# A nanobody against a helix-turn-helix protein, one substitution at a time

The surface this nanobody covers is a short, alanine-rich helix, the loops on either side of it, and a patch near the end of the chain. It belongs to the target, a helix-turn-helix protein from Gammaproteobacteria. All structures and outcomes here come from computer predictions of the interface, not from measurements.

Target sequence: MNNRVQFIEADGRRAFAVVPIDLWDQLSALAEELDDAALYRDAKAADDGVRIPGAVAFAIAAGTHPVKAWREYRGLTQDALIERVGISKPFLSQIETGKRRFGAATLRALADALGVTADDLL

Starting nanobody: QVQLVESGGGLVQAGGSLRLSCTASGRTFDILLMAWFRQAPGKEREFLATVFWRSGYRYYMDSVKGRFTISRDKGKNTVYLQMDSLKPEDTAVYYCTATNLGGLFGQYWGQGTQVTVSS

Folding the sequences together gives this model.
């Protein structure tokens, strides 16, 4: 088994392995079986916490843009949010209706103003 | 431009278990979350559970909390719904959805898979 595998060293350590394609296919299939069981177990373990309010999770899952879902959950008007973020009302409206993308700076400013992480808006 | 294919539906006895799968294809790199809905004959479509794609955060409606488990495999672009302790009232067409935020915001729906729980 091991004599079918070659190794490539980097920094004095084994960094990469070269495996025959039939062995790679076999290992990949086994890994997929293990991943399915681990994903189920990890999902059950992660069910304990509430990080995102149910109203927000439901709204996003039902088709509301995440920025709008969080803004409404916080009780903020569009006018209140744009003052905190420093963007125009038409720009926010285009974001919330899904007509406009926004960059990293706007993402951070929206997350800060809504009291959430950037991942909650991605 | 996301296509969703559900599988794993079927007939199962009350008290039994069933695992649904839904695989996303197309432009999948900007998925924000995936979710499961169901619709029983003559009833409104019902939200069940969602998983946020990057963080892995999960949310469940009270009607299924403790019995259903949502999970995801990012490498396969697949979301699962493990359904345990099934009851006849769980009989419905189950729909997978994906919400993506890359490009323009959009929501996509699968064709649905039938789950029938016999008493």
């Amino acid at each position: 088994m091991n004599n079918r595998v070659q190794f490539i060293e980097a920094d004095g350590r084994r960094a990469f392995a070269v495996v025959p394609i039939d062995l790679w296919d076999q290992l990949s299939a086994l890994a997929e079986e293990l991943d399915d069981a681990a994903l189920y177990r990890d999902a059950k373990a992660a069910d304990d916490g509430v990080r995102i309010p149910g109203a927000v999770a439901f709204a996003i899952a039902a088709g509301t843009h995440p920025v709008k879902a969080w803004r409404e959950y916080r009780g903020l008007t569009q006018d209140a949010l744009i003052e905190r973020v420093g963007i125009s009302k038409p720009f926010l409206s285009q974001i919330e209706t899904g007509k406009r993308r926004f960059g990293a700076a706007t993402l951070r400013a929206l997350a800060d103003a809504l009291g959430v992480t950037a991942d909650d808006l991605l | 431009q996301v296509q969703l294919v559900e599988s794993g539906g079927g007939l199962v006895q009350a008290g039994g278990s069933l695992r649904l799968s839904c695989t996303a294809s197309g432009r999948t790199f900007d998925i924000l979350l995936m979710a499961w809905f169901r619709q029983a004959p003559g009833k409104e479509r019902e939200f069940l559970a969602t998983v946020f794609w990057r963080s892995g955060y999960r949310y469940y409606m009270d009607s299924v909390k403790g019995r259903f488990t949502i999970s995801r495999d990012k490498g396969k672009n697949t979301v699962y719904l493990q359904m345990d302790s099934l009851k006849p009232e769980d009989t419905a067409v189950y729909y997978c959805t994906a919400t993506n935020l890359g490009g323009l915001f959009g929501q996509y729906w699968g064709q649905g898979t039938q789950v029938t729980v016999s008493s």

Residues are numbered sequentially along each chain, not by an antibody scheme. At the start, the binder's L33, F47, F52 and Y59 lie against the target helix, which includes A57, I60 and A61. Each round makes one substitution in the template, the best binder so far, and compares the two.

## Round 1: T50->I

The binder's T50, in CDR2, only grazes target A57 and A61. What does isoleucine do here?

It is predicted to weaken binding greatly. The variant has no reliable pose, so its contacts are unknown. The space over the two alanines may be too tight for a larger side chain.

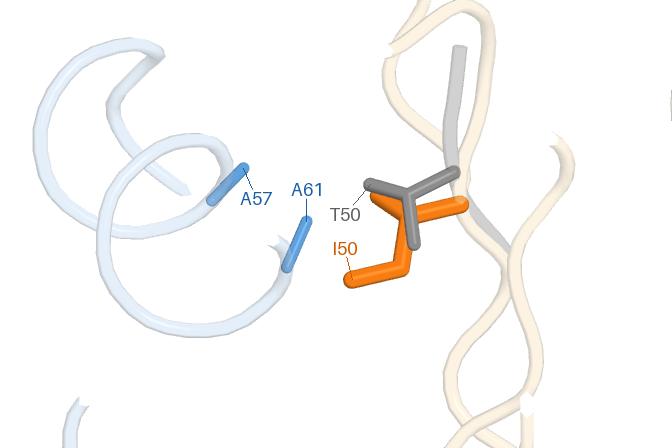
T50->I near target A57 and A61, with the old side chain gray, the new one orange and target residues blue. The close-ups each come from a single predicted structure, whose polar contacts are dashed; only those that persist from model to model count as bonds in the text.

## Round 2: Q107->E

Q107, in CDR3, hydrogen-bonds to the backbone of target A61. How does glutamate compare?

The substitution is predicted to be severely damaging, and the complex cannot be modelled with confidence. Glutamine's amide can donate a hydrogen bond to a backbone carbonyl. Charged glutamate cannot, which probably accounts for the loss.

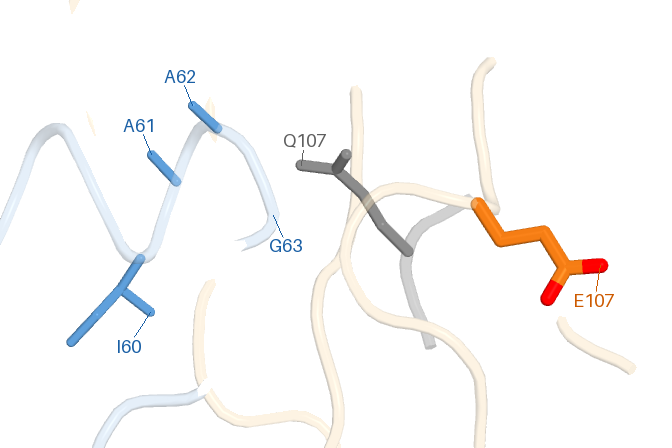
Q107->E laid onto the template's pose, with target I60, A61, A62 and G63.

## Round 3: T50->L

Leucine branches farther from the backbone than isoleucine. How does it fare in place of T50, which brushes target A57 and A61?

Again, binding is predicted to weaken sharply, and no dependable pose emerges. Both replacements are larger than threonine and lack its hydroxyl, so either crowding or lost polarity could be responsible.

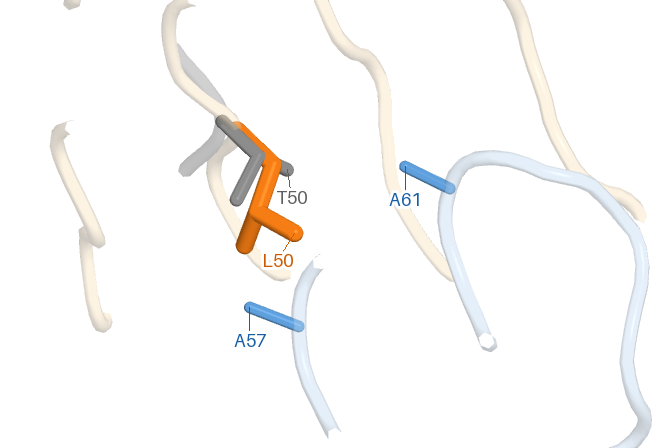
T50->L beside target A57 and A61.

## Round 4: F105->L

F105, in CDR3, spreads across target G63, T64, H65, P66 and G98. What happens with leucine?

The change is predicted to be tolerated, with no real gain, so the template stays. L105 touches only target H65, while the binder's L32 picks up target I60. A fairly large nonpolar side chain seems to suffice here.

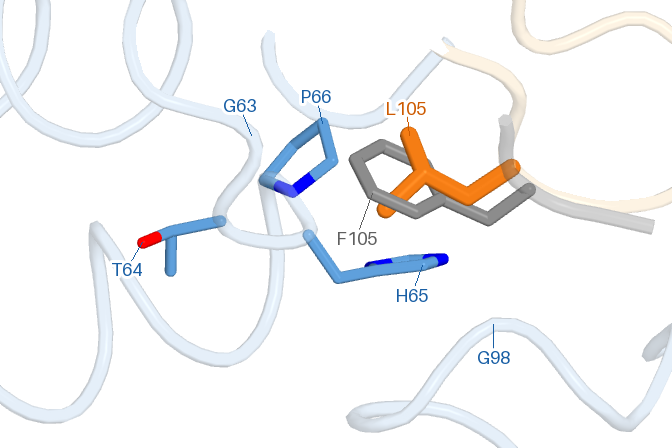
F105->L with target G63, T64, H65, P66 and G98.

## Round 5: F105->T

And what if threonine replaces the F105 ring that covers target G63 to P66 and G98?

This is predicted to weaken binding. T105 makes just a backbone-to-backbone hydrogen bond with target G98. The pose shifts, with binder R19 forming a salt bridge to target D36 and binder T69 meeting target Y40. Threonine probably lacks the nonpolar bulk that phenylalanine and leucine supply.

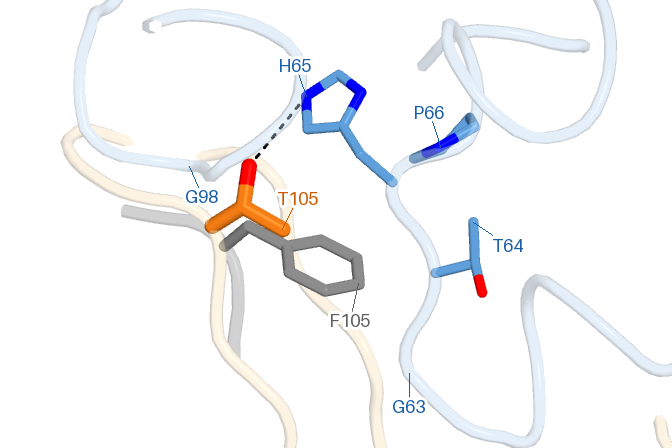
F105->T with target G63, T64, H65, P66 and G98.

## Round 6: Y57->M

Y57, in CDR2, rests on target V50, R51 and I52 and hydrogen-bonds to the I52 backbone. What is the effect of methionine?

Predicted binding is essentially unchanged, and the starting design remains the template. In a shifted pose, M57 keeps target R51 and I52 but loses V50 and the hydrogen bond. Packing against this loop may matter more than the bond does.

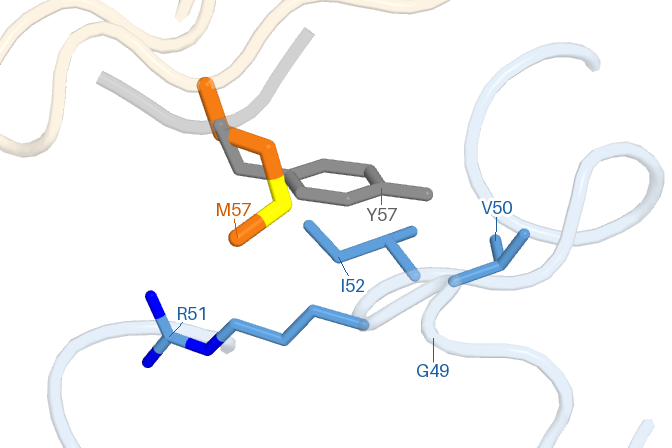
Y57->M with target G49, V50, R51 and I52.

## Round 7: L32->H

L32, in CDR1, touches the target's last residue, L122. What does histidine make of this position?

It is predicted to strengthen binding greatly, and the variant becomes the template. H32 sits against target P66 and L122 and hydrogen-bonds to the L122 backbone. The pose shifts, bringing binder R54 against target D119. Histidine likely suits the chain end because its ring can both pack and hydrogen-bond.

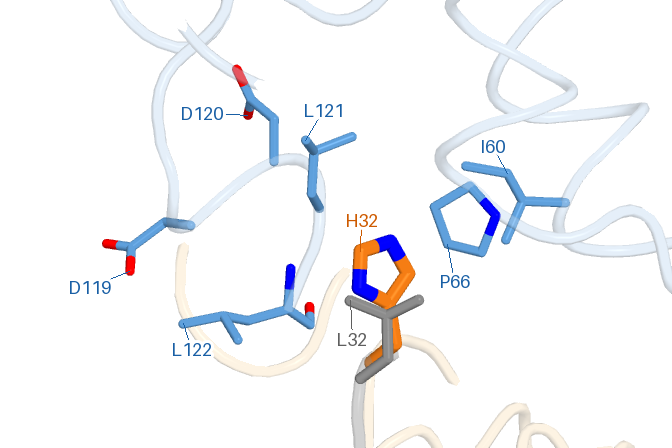
L32->H with target I60, P66, D119, D120, L121 and L122.

## Round 8: F52->L

In the new template, F52 of CDR2 bridges target I52 and A57. How does leucine perform?

The prediction is for much weaker binding. L52 keeps target I52 but no longer meets A57. The flat ring apparently spans loop and helix in a way that a branched side chain does not.

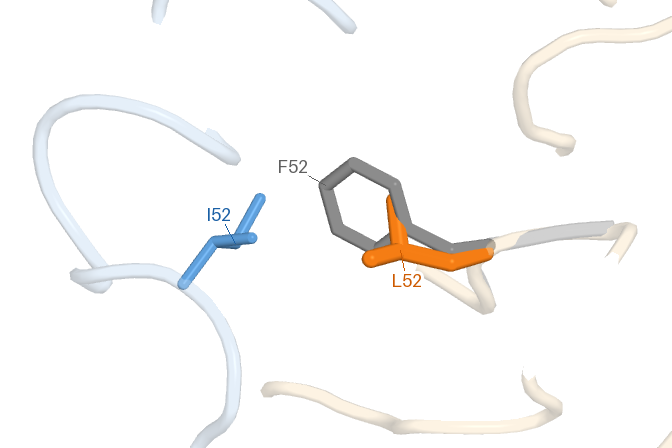
F52->L near target I52, with the template laid onto the new pose.

## Round 9: Y59->E

Y59, also in CDR2, covers target G54 and A57. What follows from putting glutamate there?

Binding is predicted to weaken. E59 touches the same two residues, so the contacts alone do not explain it. A charge may be costly against glycine and alanine, which offer no countercharge.

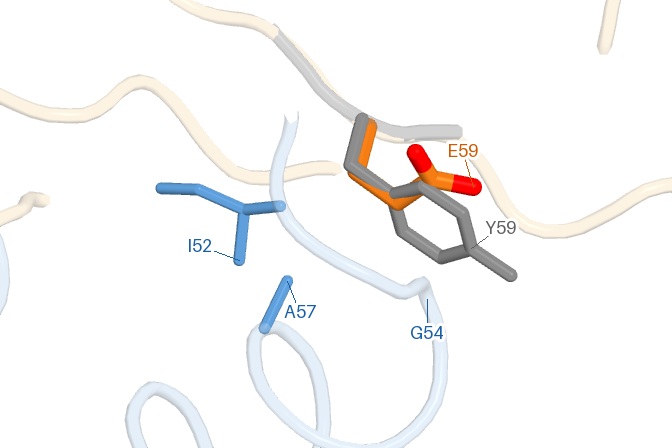
Y59->E with target I52, G54 and A57, the template laid onto the new pose.

## Round 10: L33->G

L33, in CDR1, lies on target I60 and A61. What comes of changing it to glycine?

This is predicted to be highly damaging, leaving the binder's placement uncertain. Removing the side chain probably uncovers a nonpolar patch of the helix, and may also loosen CDR1.

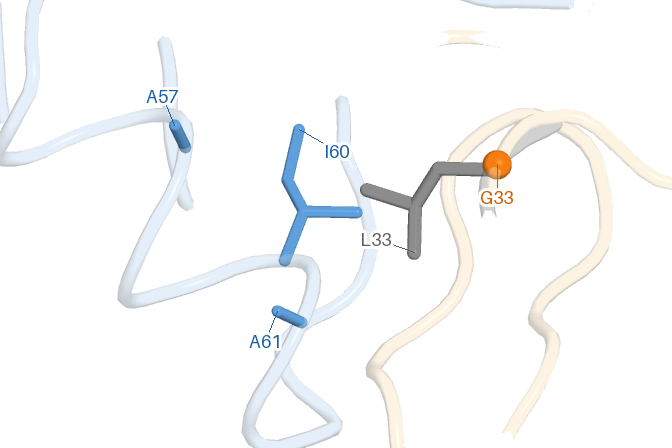
L33->G laid onto the template's pose, with target A57, I60 and A61.

## Round 11: L33->K

Lysine has a long carbon chain and a charged tip. How does it serve in place of L33 against target I60 and A61?

It too is predicted to weaken binding drastically, with no trustworthy pose. Its charge would likely be buried without a partner. Together with glycine, it suggests that this position needs a side chain that is both substantial and nonpolar.

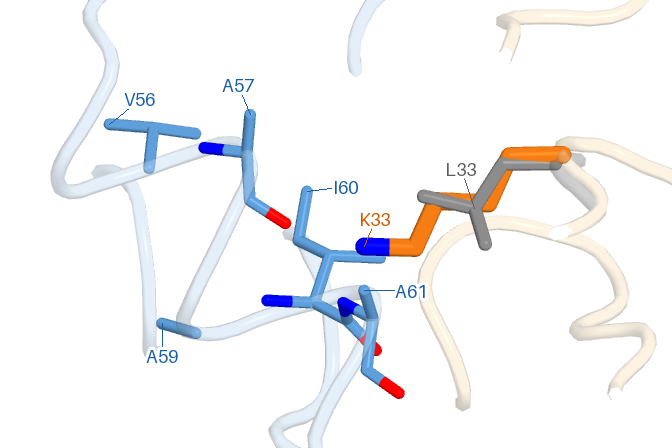
L33->K laid onto the template's pose, with target V56, A57, A59, I60 and A61.

## Round 12: F52->Y

Tyrosine adds a hydroxyl to the F52 ring that touches target I52 and A57. What is the result?

The substitution is predicted to be very damaging. Like leucine, Y52 retains only target I52. A ring alone is evidently not enough, perhaps because the hydroxyl finds no room or partner and pushes it off the helix.

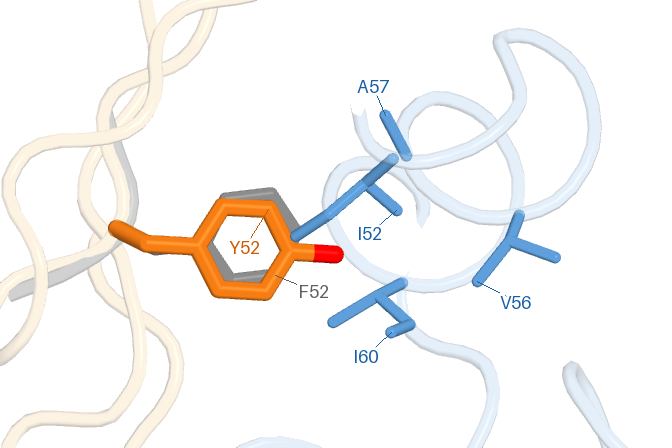
F52->Y with target I52, V56, A57 and I60, the template laid onto the new pose.

## Round 13: T99->V

T99, in CDR3, hydrogen-bonds to the backbone of target I60. Valine has nearly the same shape, with a methyl for the hydroxyl. How does it compare?

Valine is predicted to be advantageous and is carried into the template. V99 gives up the hydrogen bond and packs against target I60. In these largely nonpolar surroundings, the bond may not have repaid the cost of burying a hydroxyl.

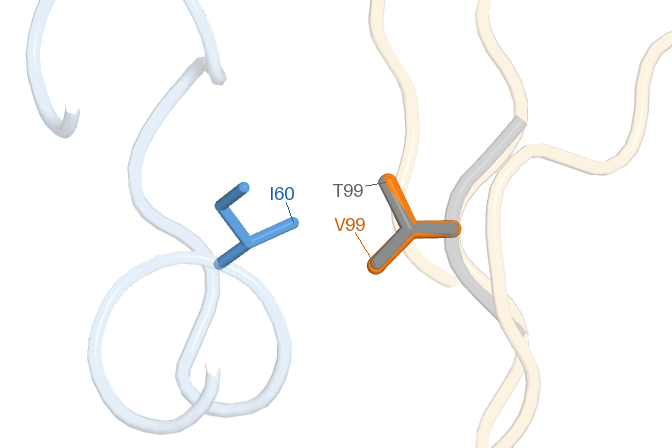
T99->V beside target I60.

## Round 14: G102->N

G102, in CDR3, has no consistent contact with the target. What does asparagine change?

Its predicted effect on binding is negligible, and it is not kept. N102 finds no stable partner either, though binder L104 gains a contact with target R101. Position 102 probably lies outside the packed interface.

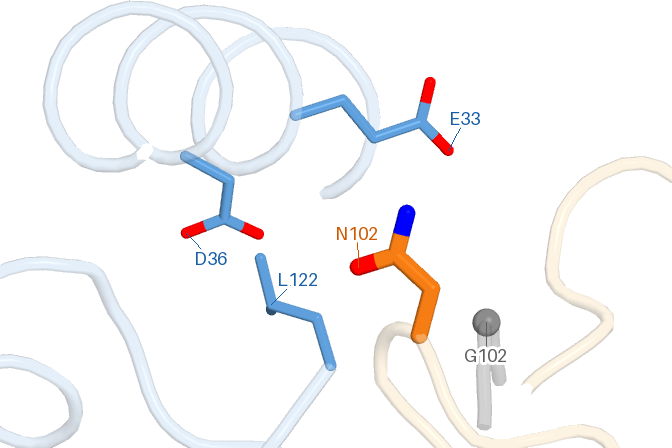
G102->N with target E33, D36 and L122, the template laid onto the new pose.

## Round 15: L101->V

The binder's L101, in CDR3, meets target H65, P66 and L122. How does the shorter valine do?

It is predicted to strengthen binding, so it joins H32 and V99 in the template. V101 keeps target P66 and L122 and loses H65. The contacts do not explain the gain, though a compact side chain may fit more easily or steady the loop.

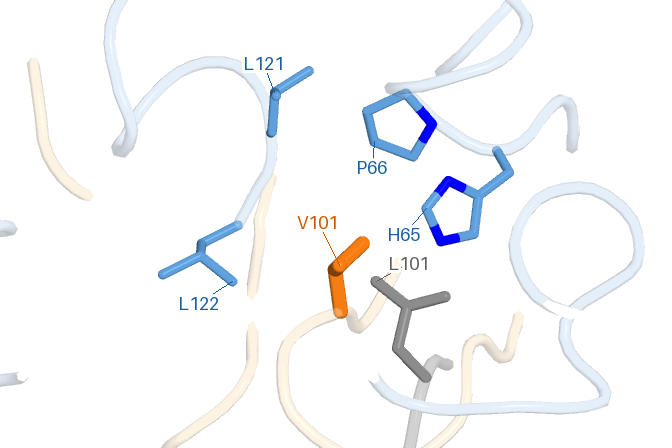
L101->V with target H65, P66, L121 and L122.

## Round 16: H32->L

H32 now touches target I60, P66, D120 and L122, with its hydrogen bond to the L122 backbone. What does leucine do in this altered setting?

The reversal is predicted to be damaging, so histidine stays. L32 retains only target P66 and L122, without the hydrogen bond. Elsewhere, binder F52 gains target I60, and binder F105 loses target G98. This supports the inference that histidine's mix of packing and polarity matters.

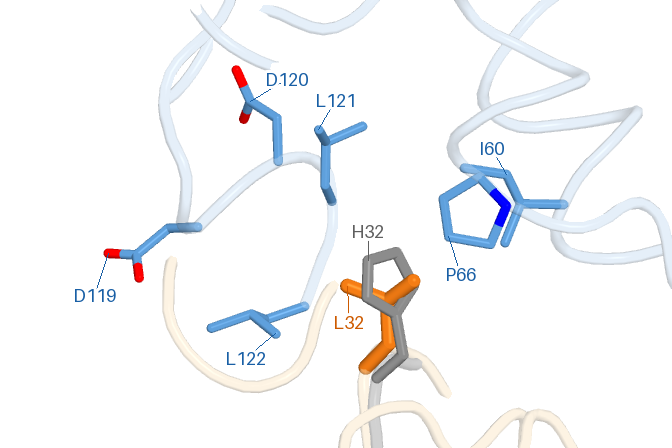
H32->L with target I60, P66, D119, D120, L121 and L122.

## Round 17: G103->R

G103, in CDR3, makes only glancing contact with target R101. What happens when it becomes arginine?

Arginine is predicted to be tolerated but brings no benefit, leaving the template unchanged. R103 likewise just skims target R101, while binder L104 loses target R100 and binder F105 loses target G63. The new side chain probably points into solvent, where like charges can stay apart.

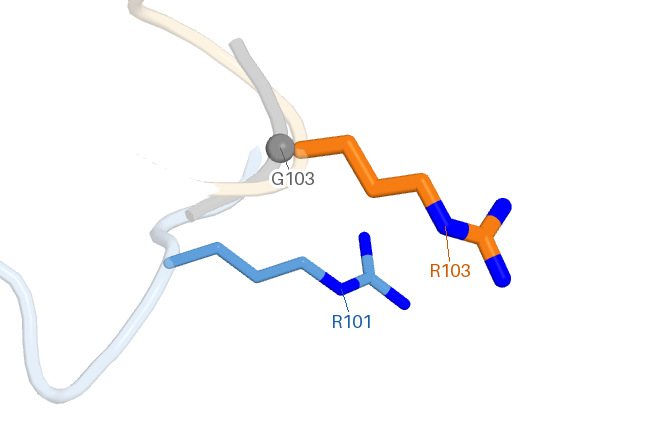
G103->R near target R101.

## Round 18: F52->V

F52 still lies across target I52 and A57. How does valine fare here?

Weaker binding is predicted, and phenylalanine is retained. The pose shifts, and V52 touches only target I52. Leucine, tyrosine and valine all lose target A57, which suggests that phenylalanine's particular shape is what fits.

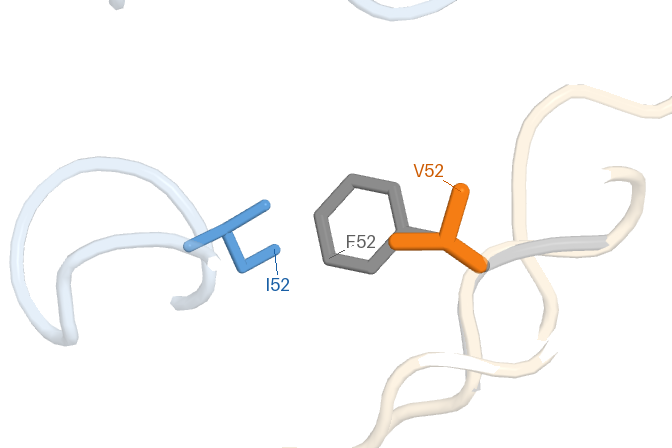
F52->V near target I52, with the template laid onto the new pose.

## The resulting design

The best design carries L32->H, T99->V and L101->V. It is predicted to bind far more strongly than the starting nanobody, and its interface is modelled with confidence.

Final nanobody: QVQLVESGGGLVQAGGSLRLSCTASGRTFDIHLMAWFRQAPGKEREFLATVFWRSGYRYYMDSVKGRFTISRDKGKNTVYLQMDSLKPEDTAVYYCTAVNVGGLFGQYWGQGTQVTVSS

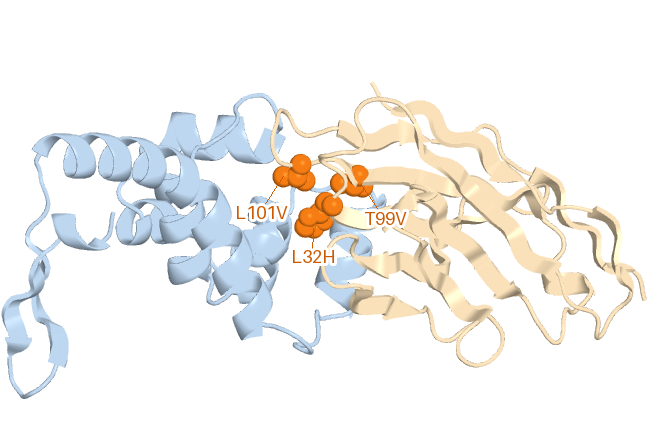
The final complex, with the target pale blue, the binder pale orange and side chains that differ from the start as orange spheres.

## What this target wants from a binder

The predictions favor close-fitting nonpolar side chains over target A57, I60 and A61. On the binder, that means leucine at 33, phenylalanine at 52, valine at 99 and tyrosine rather than glutamate at 59. Framework F37 and F47 also cover this helix, but neither is varied here.

Around the helix, they favor histidine at binder position 32 and a neutral glutamine at 107, both hydrogen-bonding to the target backbone. Valine is preferred to leucine at 101, against target P66 and L122, and 105 does best with a large nonpolar residue. Binder R54 forms a salt bridge with target D119 in the final model, though its contribution is untested. Positions 57, 102 and 103 each accept the one alternative tried.

The predictions argue against isoleucine or leucine at binder position 50, glycine at 33, threonine at 105 and any of the three replacements tried at 52. They also disfavor the charges placed against the helix: lysine at 33 and glutamate at 59 or 107.